The target is a bacterial toxin, and the chain used here may be only one domain of it. The binder is a nanobody, a single antibody domain that meets its target mainly through three loops, CDR1, CDR2 and CDR3. All the structures and binding outcomes described below come out of a model; none has been measured. Residues are numbered sequentially along each chain, not by an antibody scheme.

Target sequence: MARFEYNSEKSKTNKERHGIDFDEARELWEGTHVIIPAKNVLGENRYAILGLVRKRVHMAIYTERGAGIRIISCHKADKRWVNLYEKSIKG

Starting binder sequence: QVQLQESGGGLVQAGGSLRLSCAASGHILSLSIMGWFRQAPGKEREFVGAIQWVVGSTSYADSVKDRFTISRDNAKNTVYLEMNNLKPEDTAVYYCAASRVYNKGYRRPSLYTYWGQGTQVTVSS

A model of the two together, with the target as the first chain:
Amino acid sequence: MARFEYNSEKSKTNKERHGIDFDEARELWEGTHVIIPAKNVLGENRYAILGLVRKRVHMAIYTERGAGIRIISCHKADKRWVNLYEKSIKG
Amino acid sequence: QVQLQESGGGLVQAGGSLRLSCAASGHILSLSIMGWFRQAPGKEREFVGAIQWVVGSTSYADSVKDRFTISRDNAKNTVYLEMNNLKPEDTAVYYCAASRVYNKGYRRPSLYTYWGQGTQVTVSS
């Protein structure tokens, strides 16, 4: 099983601002989802995952850490990303 | 952006065992799922099994359940297909495949956008 990690204070802040913490965000990898490669940021590759949490499309940004995943942020996806998600999963 | 290469195919006697490898390179953390498919002459490409890349959950076709095992080597970015108690009907070209999309259609080849070249497995009686 892949290792998930995150900064606990960022997770709490994310919950306050967006209604979801990073433990809940792990659900994105369990259901129907699509992963979008992101550009390198300050020497690290970042990726986006689009998936469902509470039956609503959410987007999480993450990066690789060793053999695992570090979650950076998570929030409900805007209309542009919801449309991409819906098109991607119909294939 | 993602390249897949199978290895480990060959000739084996019925009842024997074989381990296939699928080495992935490129942007592998963009992957959601890797699958193994096989194709015998005159037949359609058939689902063998899959592993969800991040969470590690596995699923298998009924015909290979309890005989085949999929695992991932975290250090080598490699997925293995361990095949035990092989039968002549397991003879086929085996392909590894990968997708950035995971959904209920993971048993269908059309979900997968990255494919290896295939490796031949021949099981003699």

In the starting design's predicted pose, all three loops touch the toxin. In CDR1, Leu29 rests against the target's Tyr47 and Glu64 while its backbone hydrogen-bonds to Tyr62; Ser30 also meets Tyr47, and Ser32 hydrogen-bonds to His33. In CDR2, Val54 and Val55 cover the target's Trp29. CDR3 runs beside a target strand: Arg100 pairs backbone to backbone with Ile35 and Tyr102 does the same with His33. Between them, Val101 sits against Val34 and Ile89. Asn103 touches Thr32, and its side chain hydrogen-bonds to the backbone of Ile89. This design is the first incumbent, the one each edit must beat.

The first candidate changes CDR1 with Ser32 to Arg. The binder's Ser32 is a small polar residue that touches the target's His33 and hydrogen-bonds to it. How would you classify the effect of this edit on predicted interface affinity: enhancing, neutral or detrimental?

Prediction: Detrimental, and by a large margin. The incumbent stays. The model finds no placement for Arg32 that it trusts, so there are no new contacts to read. A likely reason is size and charge: Arg is much longer than Ser and brings a positive charge to a spot that held a small, neutral side chain.

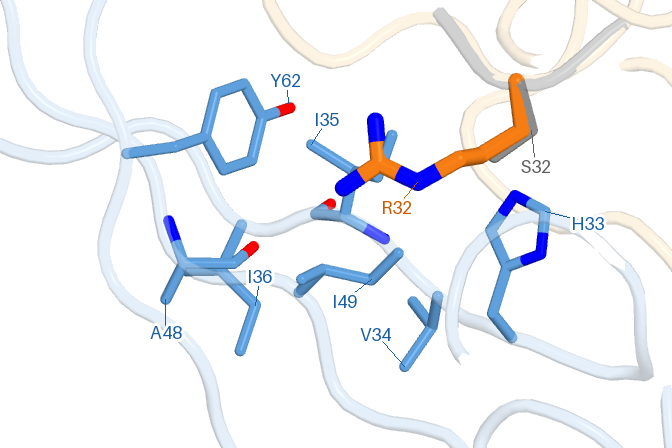
Ser32 to Arg laid onto the earlier design's pose, near the target's His33, Val34 and Ile35, with the old side chain gray, the new one orange and the target's residues blue. Each close-up shows one of several predicted models, with close polar atoms joined by dashes; the text counts only contacts that most of the models share.

The next candidate carries three edits: Leu29 to Met, Val54 to Pro and Tyr102 to Asn. In the incumbent, Leu29 touches the target's Tyr47 and Glu64, Val54 covers Trp29, and Tyr102 lies against Gly31 and His33 while pairing through its backbone with His33. If we introduced all three, should we expect the binder to improve?

Prediction: No, expect a steep decline. The incumbent is kept. None of the three new residues has a trustworthy modelled position. Replacing Tyr102 removes a large aromatic side chain from the interface, which may contribute, but the edits came together and the blame can't be divided.

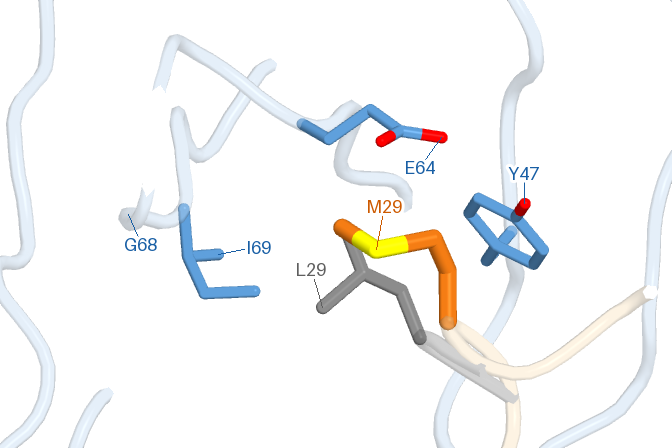
Leu29 to Met laid onto the earlier design's pose, near the target's Tyr47, Glu64, Gly68 and Ile69.

Position 29 comes up again, this time alone: Leu29 to Phe. The old Leu touches the target's Tyr47 and Glu64, and its backbone hydrogen-bonds to Tyr62. Would this variant be a stronger or a weaker candidate for binding the toxin?

Prediction: Stronger, it seems, and by a large margin. Phe29 is carried forward in the new incumbent. It keeps the Leu's modelled contacts, including the backbone bond to Tyr62, and adds Ala67, Gly68 and Ile69. Nearby, the binder's Arg72 gains a side-chain hydrogen bond to the backbone of Ala67, and Asn74 now touches Ala67 too. The likely reason is that a larger, aromatic side chain covers more of this mostly nonpolar patch.

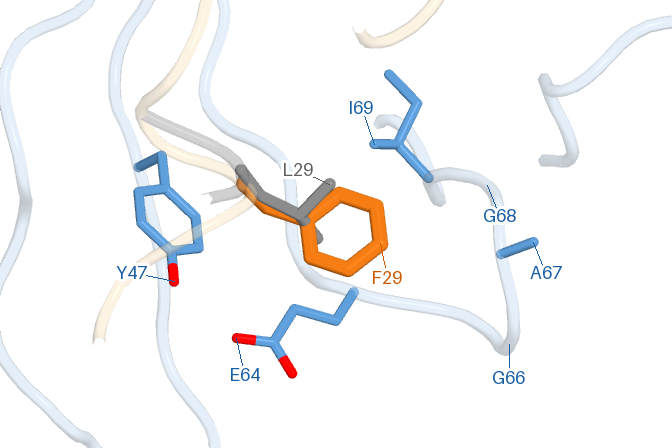
Leu29 to Phe, with the target's Tyr47, Glu64, Ala67, Gly68 and Ile69.

Now to CDR3, with Arg100 to His. In the incumbent, Arg100 pairs backbone to backbone with the target's Ile35. Its side chain also hydrogen-bonds to Ile35's backbone and lies against Ile35 and Pro37. What is the net effect on predicted binding when the incumbent is altered this way?

Prediction: No net effect. The incumbent stays as it was. His100 keeps the backbone pairing with Ile35 but loses the side-chain contacts. Phe29 also loses its touch on Gly68, while the binder's Arg72 no longer sits close to the target's like-charged Arg3. One inference is that the backbone pairing matters more here than the long, charged side chain.

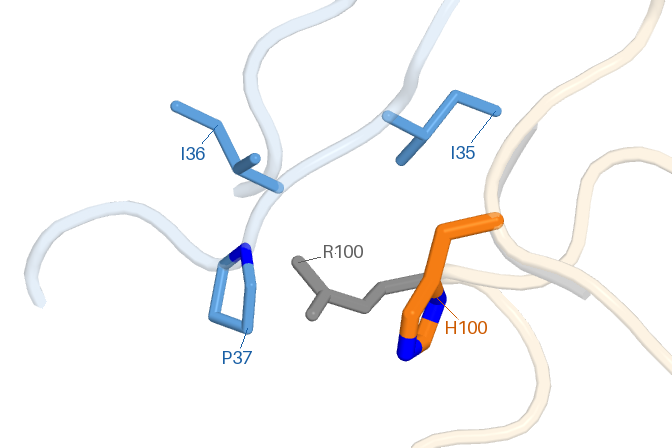
Arg100 to His, with the target's Ile35, Ile36 and Pro37.

Further along CDR3, the next candidate has Tyr106 to Asn. Tyr106 makes no lasting contact with the target. Does this edit weaken the predicted interaction between binder and toxin?

Prediction: No, the interaction is essentially unaffected, and the incumbent holds. Asn106 makes no lasting contact either. Elsewhere there are small trades: Gln52 gains a side-chain hydrogen bond to the backbone of Trp29, and Val101 reaches Ser88 and Ile89, while Phe29 loses Gly68, Val54 loses Ile69 and Arg72 loses its bond to Ala67. With neither side chain engaging the target, a small effect is unsurprising.

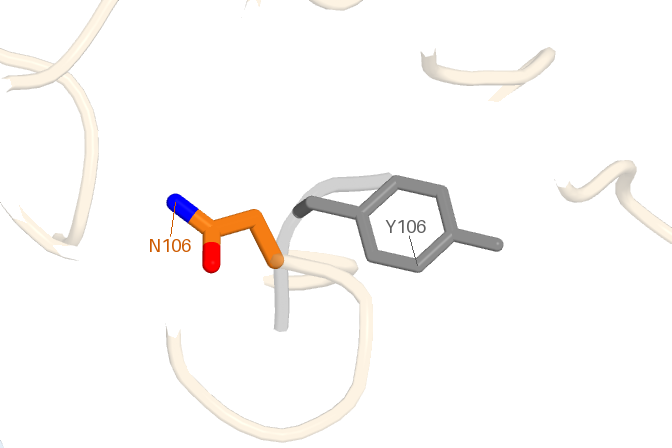
Tyr106 to Asn, with no target residue close enough to be drawn.

In CDR2, consider Trp53 to Pro. Trp53 only grazes the target's Arg3. Is the effect on predicted affinity enhancing, neutral or detrimental?

Prediction: Detrimental, and heavily so. The incumbent survives. The model has no reliable placement for Pro53. Trp53's slight contact with the target doesn't explain so large a loss, which is a reminder that a residue can matter without touching much.

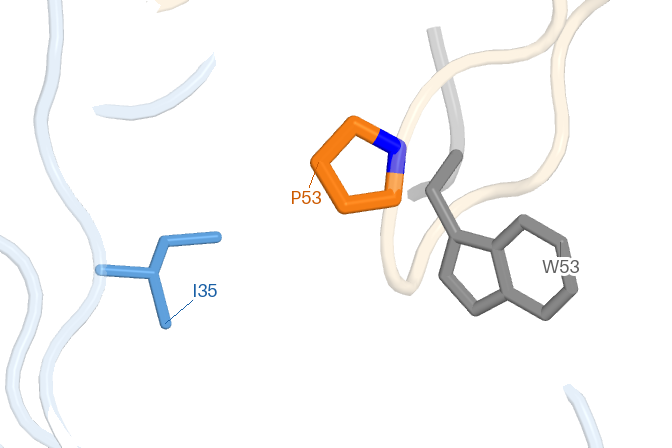
Trp53 to Pro, with the target's Ile35 nearby.

Back at position 32, the edit is now Ser32 to Ala. In the present incumbent, Ser32 rests against the target's His33, with no hydrogen bond modelled. If we introduced Ala here, should we expect an improvement?

Prediction: No, expect no meaningful change. The incumbent keeps its Ser. Ala32 touches His33 just as Ser32 did. The two side chains are close in size, which probably explains why the swap is tolerated.

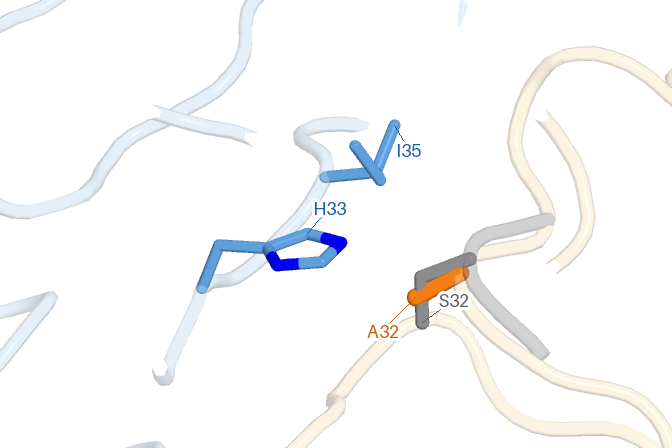
Ser32 to Ala, with the target's His33 and Ile35.

Another candidate combines His27 to Leu, Ser32 to Asn and Arg100 to His. His27 brushes the target's Asn45 and Tyr47, Ser32 touches His33, and Arg100 makes the Ile35 and Pro37 contacts already described. Would this variant be stronger or weaker?

Prediction: Weaker, it seems, by a wide margin. The incumbent remains. No confident position emerges for any of the three new residues. Arg100 to His made no real difference by itself, so the trouble more likely involves the other two edits or the combination. Asn32 is bulkier than Ser, but nothing here isolates its effect.

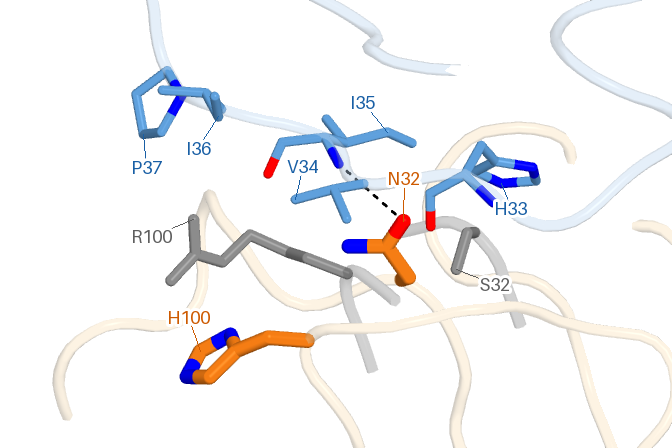
Arg100 to His and Ser32 to Asn, with the target's His33, Val34, Ile35, Ile36 and Pro37.

The next set touches all three loops: Ser30 to Phe, Val55 to Asp and Asn103 to Ser. Ser30 meets the target's Tyr47, and Val55 lies against Phe4 and Trp29. Asn103 touches Thr32 and hydrogen-bonds through its side chain to the backbone of Ile89. What is the net effect on predicted binding?

Prediction: A net loss, and a large one. The incumbent is unchanged. The new residues can't be placed with confidence. Asp55 would set a negative charge against two aromatic target residues where a nonpolar side chain had been, a plausible problem, though three edits made together can't be told apart.

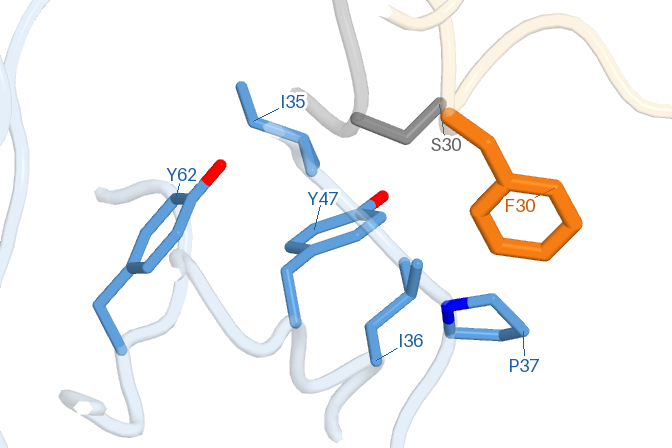
Ser30 to Phe, with the target's Ile35, Ile36, Pro37, Tyr47 and Tyr62.

Position 32 gets another candidate, Ser32 to Tyr. The incumbent's Ser32 still rests against the target's His33. Does the edit weaken the predicted interaction?

Prediction: Yes, it weakens the interaction severely, so Ser32 stays. Tyr32 has no dependable modelled position. Since Arg also failed here and Ala was tolerated, the simplest inference is that this spot has little room for a large side chain.

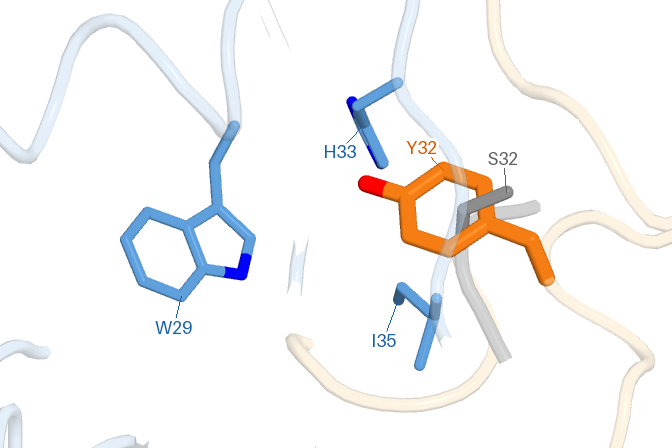
Ser32 to Tyr, with the target's Trp29, His33 and Ile35.

Two familiar edits now return with a new one: Gln52 to Asn, Arg100 to His and Tyr106 to Asn. Gln52 just grazes the target's Trp29, Arg100 has its contacts with Ile35 and Pro37, and Tyr106 has no lasting contact. Is the combined effect enhancing, neutral or detrimental?

Prediction: Enhancing, by a plain margin. All three edits enter the new incumbent. Asn52's side chain hydrogen-bonds to the backbone of Trp29, and His100 keeps its backbone pairing with Ile35. Val54 gains a backbone pairing with Met1's neighbor Ala2, Val55 reaches Glu30 and Val101 reaches Ser88. In exchange, Arg72 and Asn74 let go of Ala67, and Arg72 moves away from the like-charged Arg3. The His and Asn106 edits were each neutral alone, so Asn52 may matter, but it was never tried by itself and the combination keeps the credit.

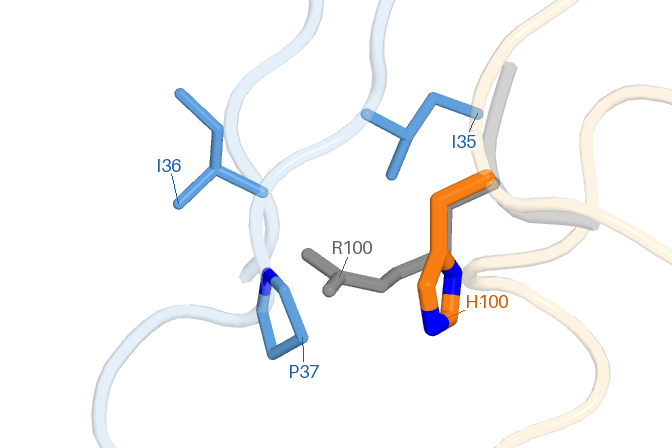
Arg100 to His, with the target's Ile35, Ile36 and Pro37.

Next, Lys104 to Glu reverses a charge in CDR3. Lys104's backbone hydrogen-bonds to the target's Thr32. If we introduced Glu, should we expect the binder to improve?

Prediction: No, expect no meaningful change. The incumbent keeps Lys104. Glu104 only skims Thr32 and the backbone bond is gone, while the binder's Asn74 gains a side-chain hydrogen bond to the backbone of Met1. That gain may offset the loss; at any rate, the sign of the charge seems to matter little here.

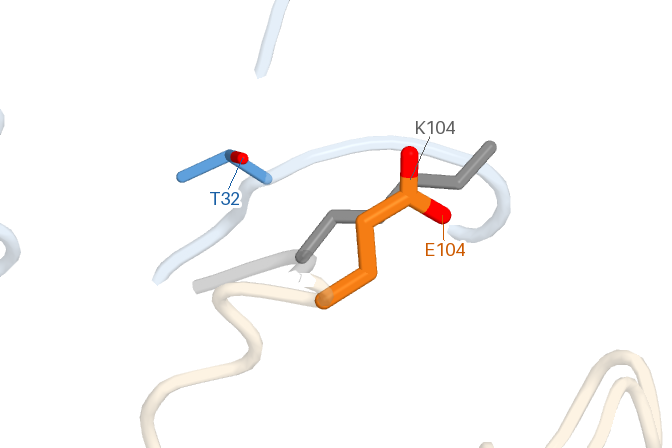
Lys104 to Glu, with the target's Thr32.

CDR3 then takes three edits together: Val101 to His, Tyr102 to Gln and Arg108 to Lys. Val101 lies against the target's Val34, Ser88 and Ile89. Tyr102 touches Gly31 and His33 and pairs through its backbone with His33, while Arg108 barely reaches Lys90. Would this be a stronger or a weaker candidate?

Prediction: Weaker, it seems, and by a lot. The incumbent stands. His101 keeps only Val34. Gln102 retains the backbone pairing and its touch on His33, and its side chain adds hydrogen bonds to the backbone of Glu30 and Gly31. Lys108 makes no lasting contact, and Lys104 loses its backbone bond to Thr32. The added hydrogen bonds don't rescue the design. A likely factor is the lost nonpolar contact at position 101, though the edits aren't separated.

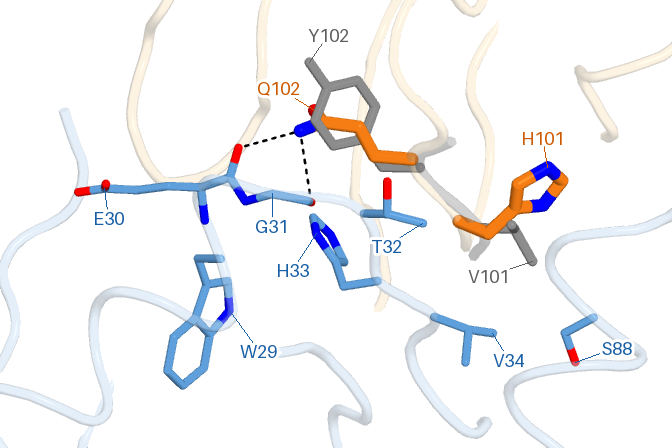
Val101 to His and Tyr102 to Gln, with the target's Glu30, Gly31, His33, Val34 and Ser88.

Another triple follows: Phe29 to Trp, Leu31 to Gly and His100 to Gly. Phe29 covers the target's Tyr47, Glu64, Ala67 and Gly68, with its backbone bonded to Tyr62. Leu31 barely meets Ile35, and His100 pairs with Ile35 through its backbone. What is the net effect on predicted binding?

Prediction: A net loss, again large. The incumbent is retained. None of the replacements settles into a confident position. Trp is bulkier than Phe and may overfill its site, but the two Gly edits strip away side chains at the same time, so the cause stays open.

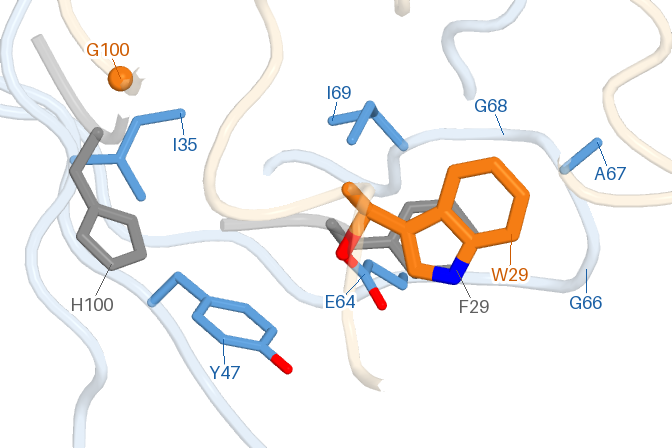
Phe29 to Trp and His100 to Gly, with the target's Ile35, Tyr47, Glu64, Ala67 and Gly68.

Ser32 to Ala now gets a second look, on the changed background. In this incumbent, Ser32 both touches the target's His33 and hydrogen-bonds to it. Does removing the hydroxyl weaken the predicted interaction?

Prediction: No, the interaction tightens, by a plain margin. Ala32 joins the new incumbent. It still touches His33 but gives up the hydrogen bond, so the listed contacts don't explain the gain. They do suggest that the bond isn't essential. The same edit was neutral earlier, so its value appears to depend on the surrounding design.

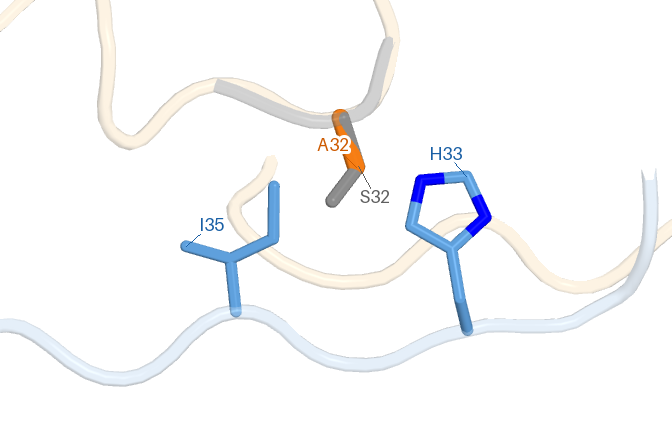
Ser32 to Ala in the later design, with the target's His33 and Ile35.

One more CDR2 candidate has Val55 to Met. Val55 lies against the target's Trp29 and Glu30. Is the predicted effect on affinity enhancing, neutral or detrimental?

Prediction: Neutral. The incumbent keeps Val55. Met55 holds both contacts and adds Phe4, yet the extra reach brings no clear benefit. Both side chains are nonpolar, which probably explains why either is accepted.

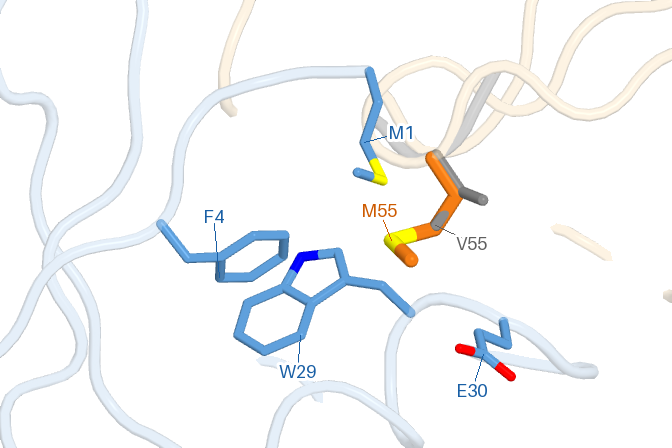
Val55 to Met, with the target's Met1, Phe4, Trp29 and Glu30.

That leaves the incumbent with Ala32 as the best design overall. It differs from the start by Leu29 to Phe, Ser32 to Ala, Gln52 to Asn, Arg100 to His and Tyr106 to Asn, and it is predicted to be a far stronger binder than the starting design.

Final binder sequence: QVQLQESGGGLVQAGGSLRLSCAASGHIFSLAIMGWFRQAPGKEREFVGAINWVVGSTSYADSVKDRFTISRDNAKNTVYLEMNNLKPEDTAVYYCAASHVYNKGNRRPSLYTYWGQGTQVTVSS

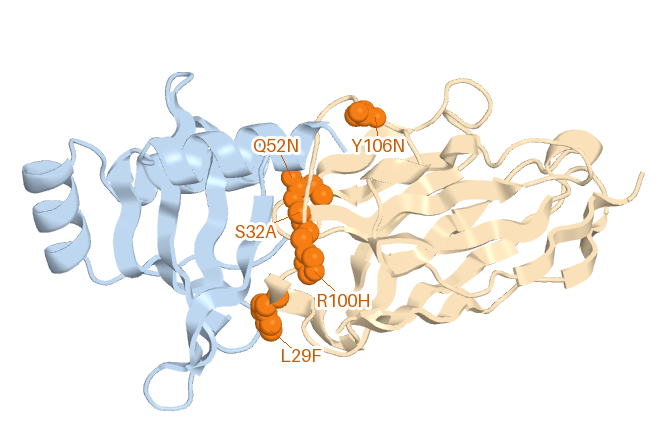
The whole final complex, with the target pale blue, the binder pale orange and the side chains that differ from the start shown as orange spheres.

What does this toxin want from a binder? The predictions favor a broad nonpolar side chain at position 29, facing the target's Tyr47, Glu64 and Ala67. Phe clearly beats Leu there, while Met and Trp appeared only in failed combinations. Position 32, beside His33, favors something small: Ala or Ser. Arg and Tyr each failed alone, and Asn failed in company.

In CDR2, the predictions favor nonpolar residues at 54 and 55 against Trp29 and its neighbors. Val and Met are equivalent at 55; Asp there, and Pro at 54, belonged to losing sets. Asn52 can hydrogen-bond to the backbone of Trp29, though its own contribution is unproven. Trp53 is best left alone, since Pro there was costly by itself.

In CDR3, the safest reading is to keep Val101, Tyr102 and Asn103, which together supply nonpolar contact, aromatic surface, backbone pairing with His33 and a side-chain bond to Ile89's backbone. Every set that altered them lost, though none was tested singly. Position 100 tolerates Arg or His while its backbone pairs with Ile35, and positions 104 and 106 accept the changes tried. Above all, the predictions warn against bulk at position 32, and more tentatively against charge at 55 and polar replacements at 101.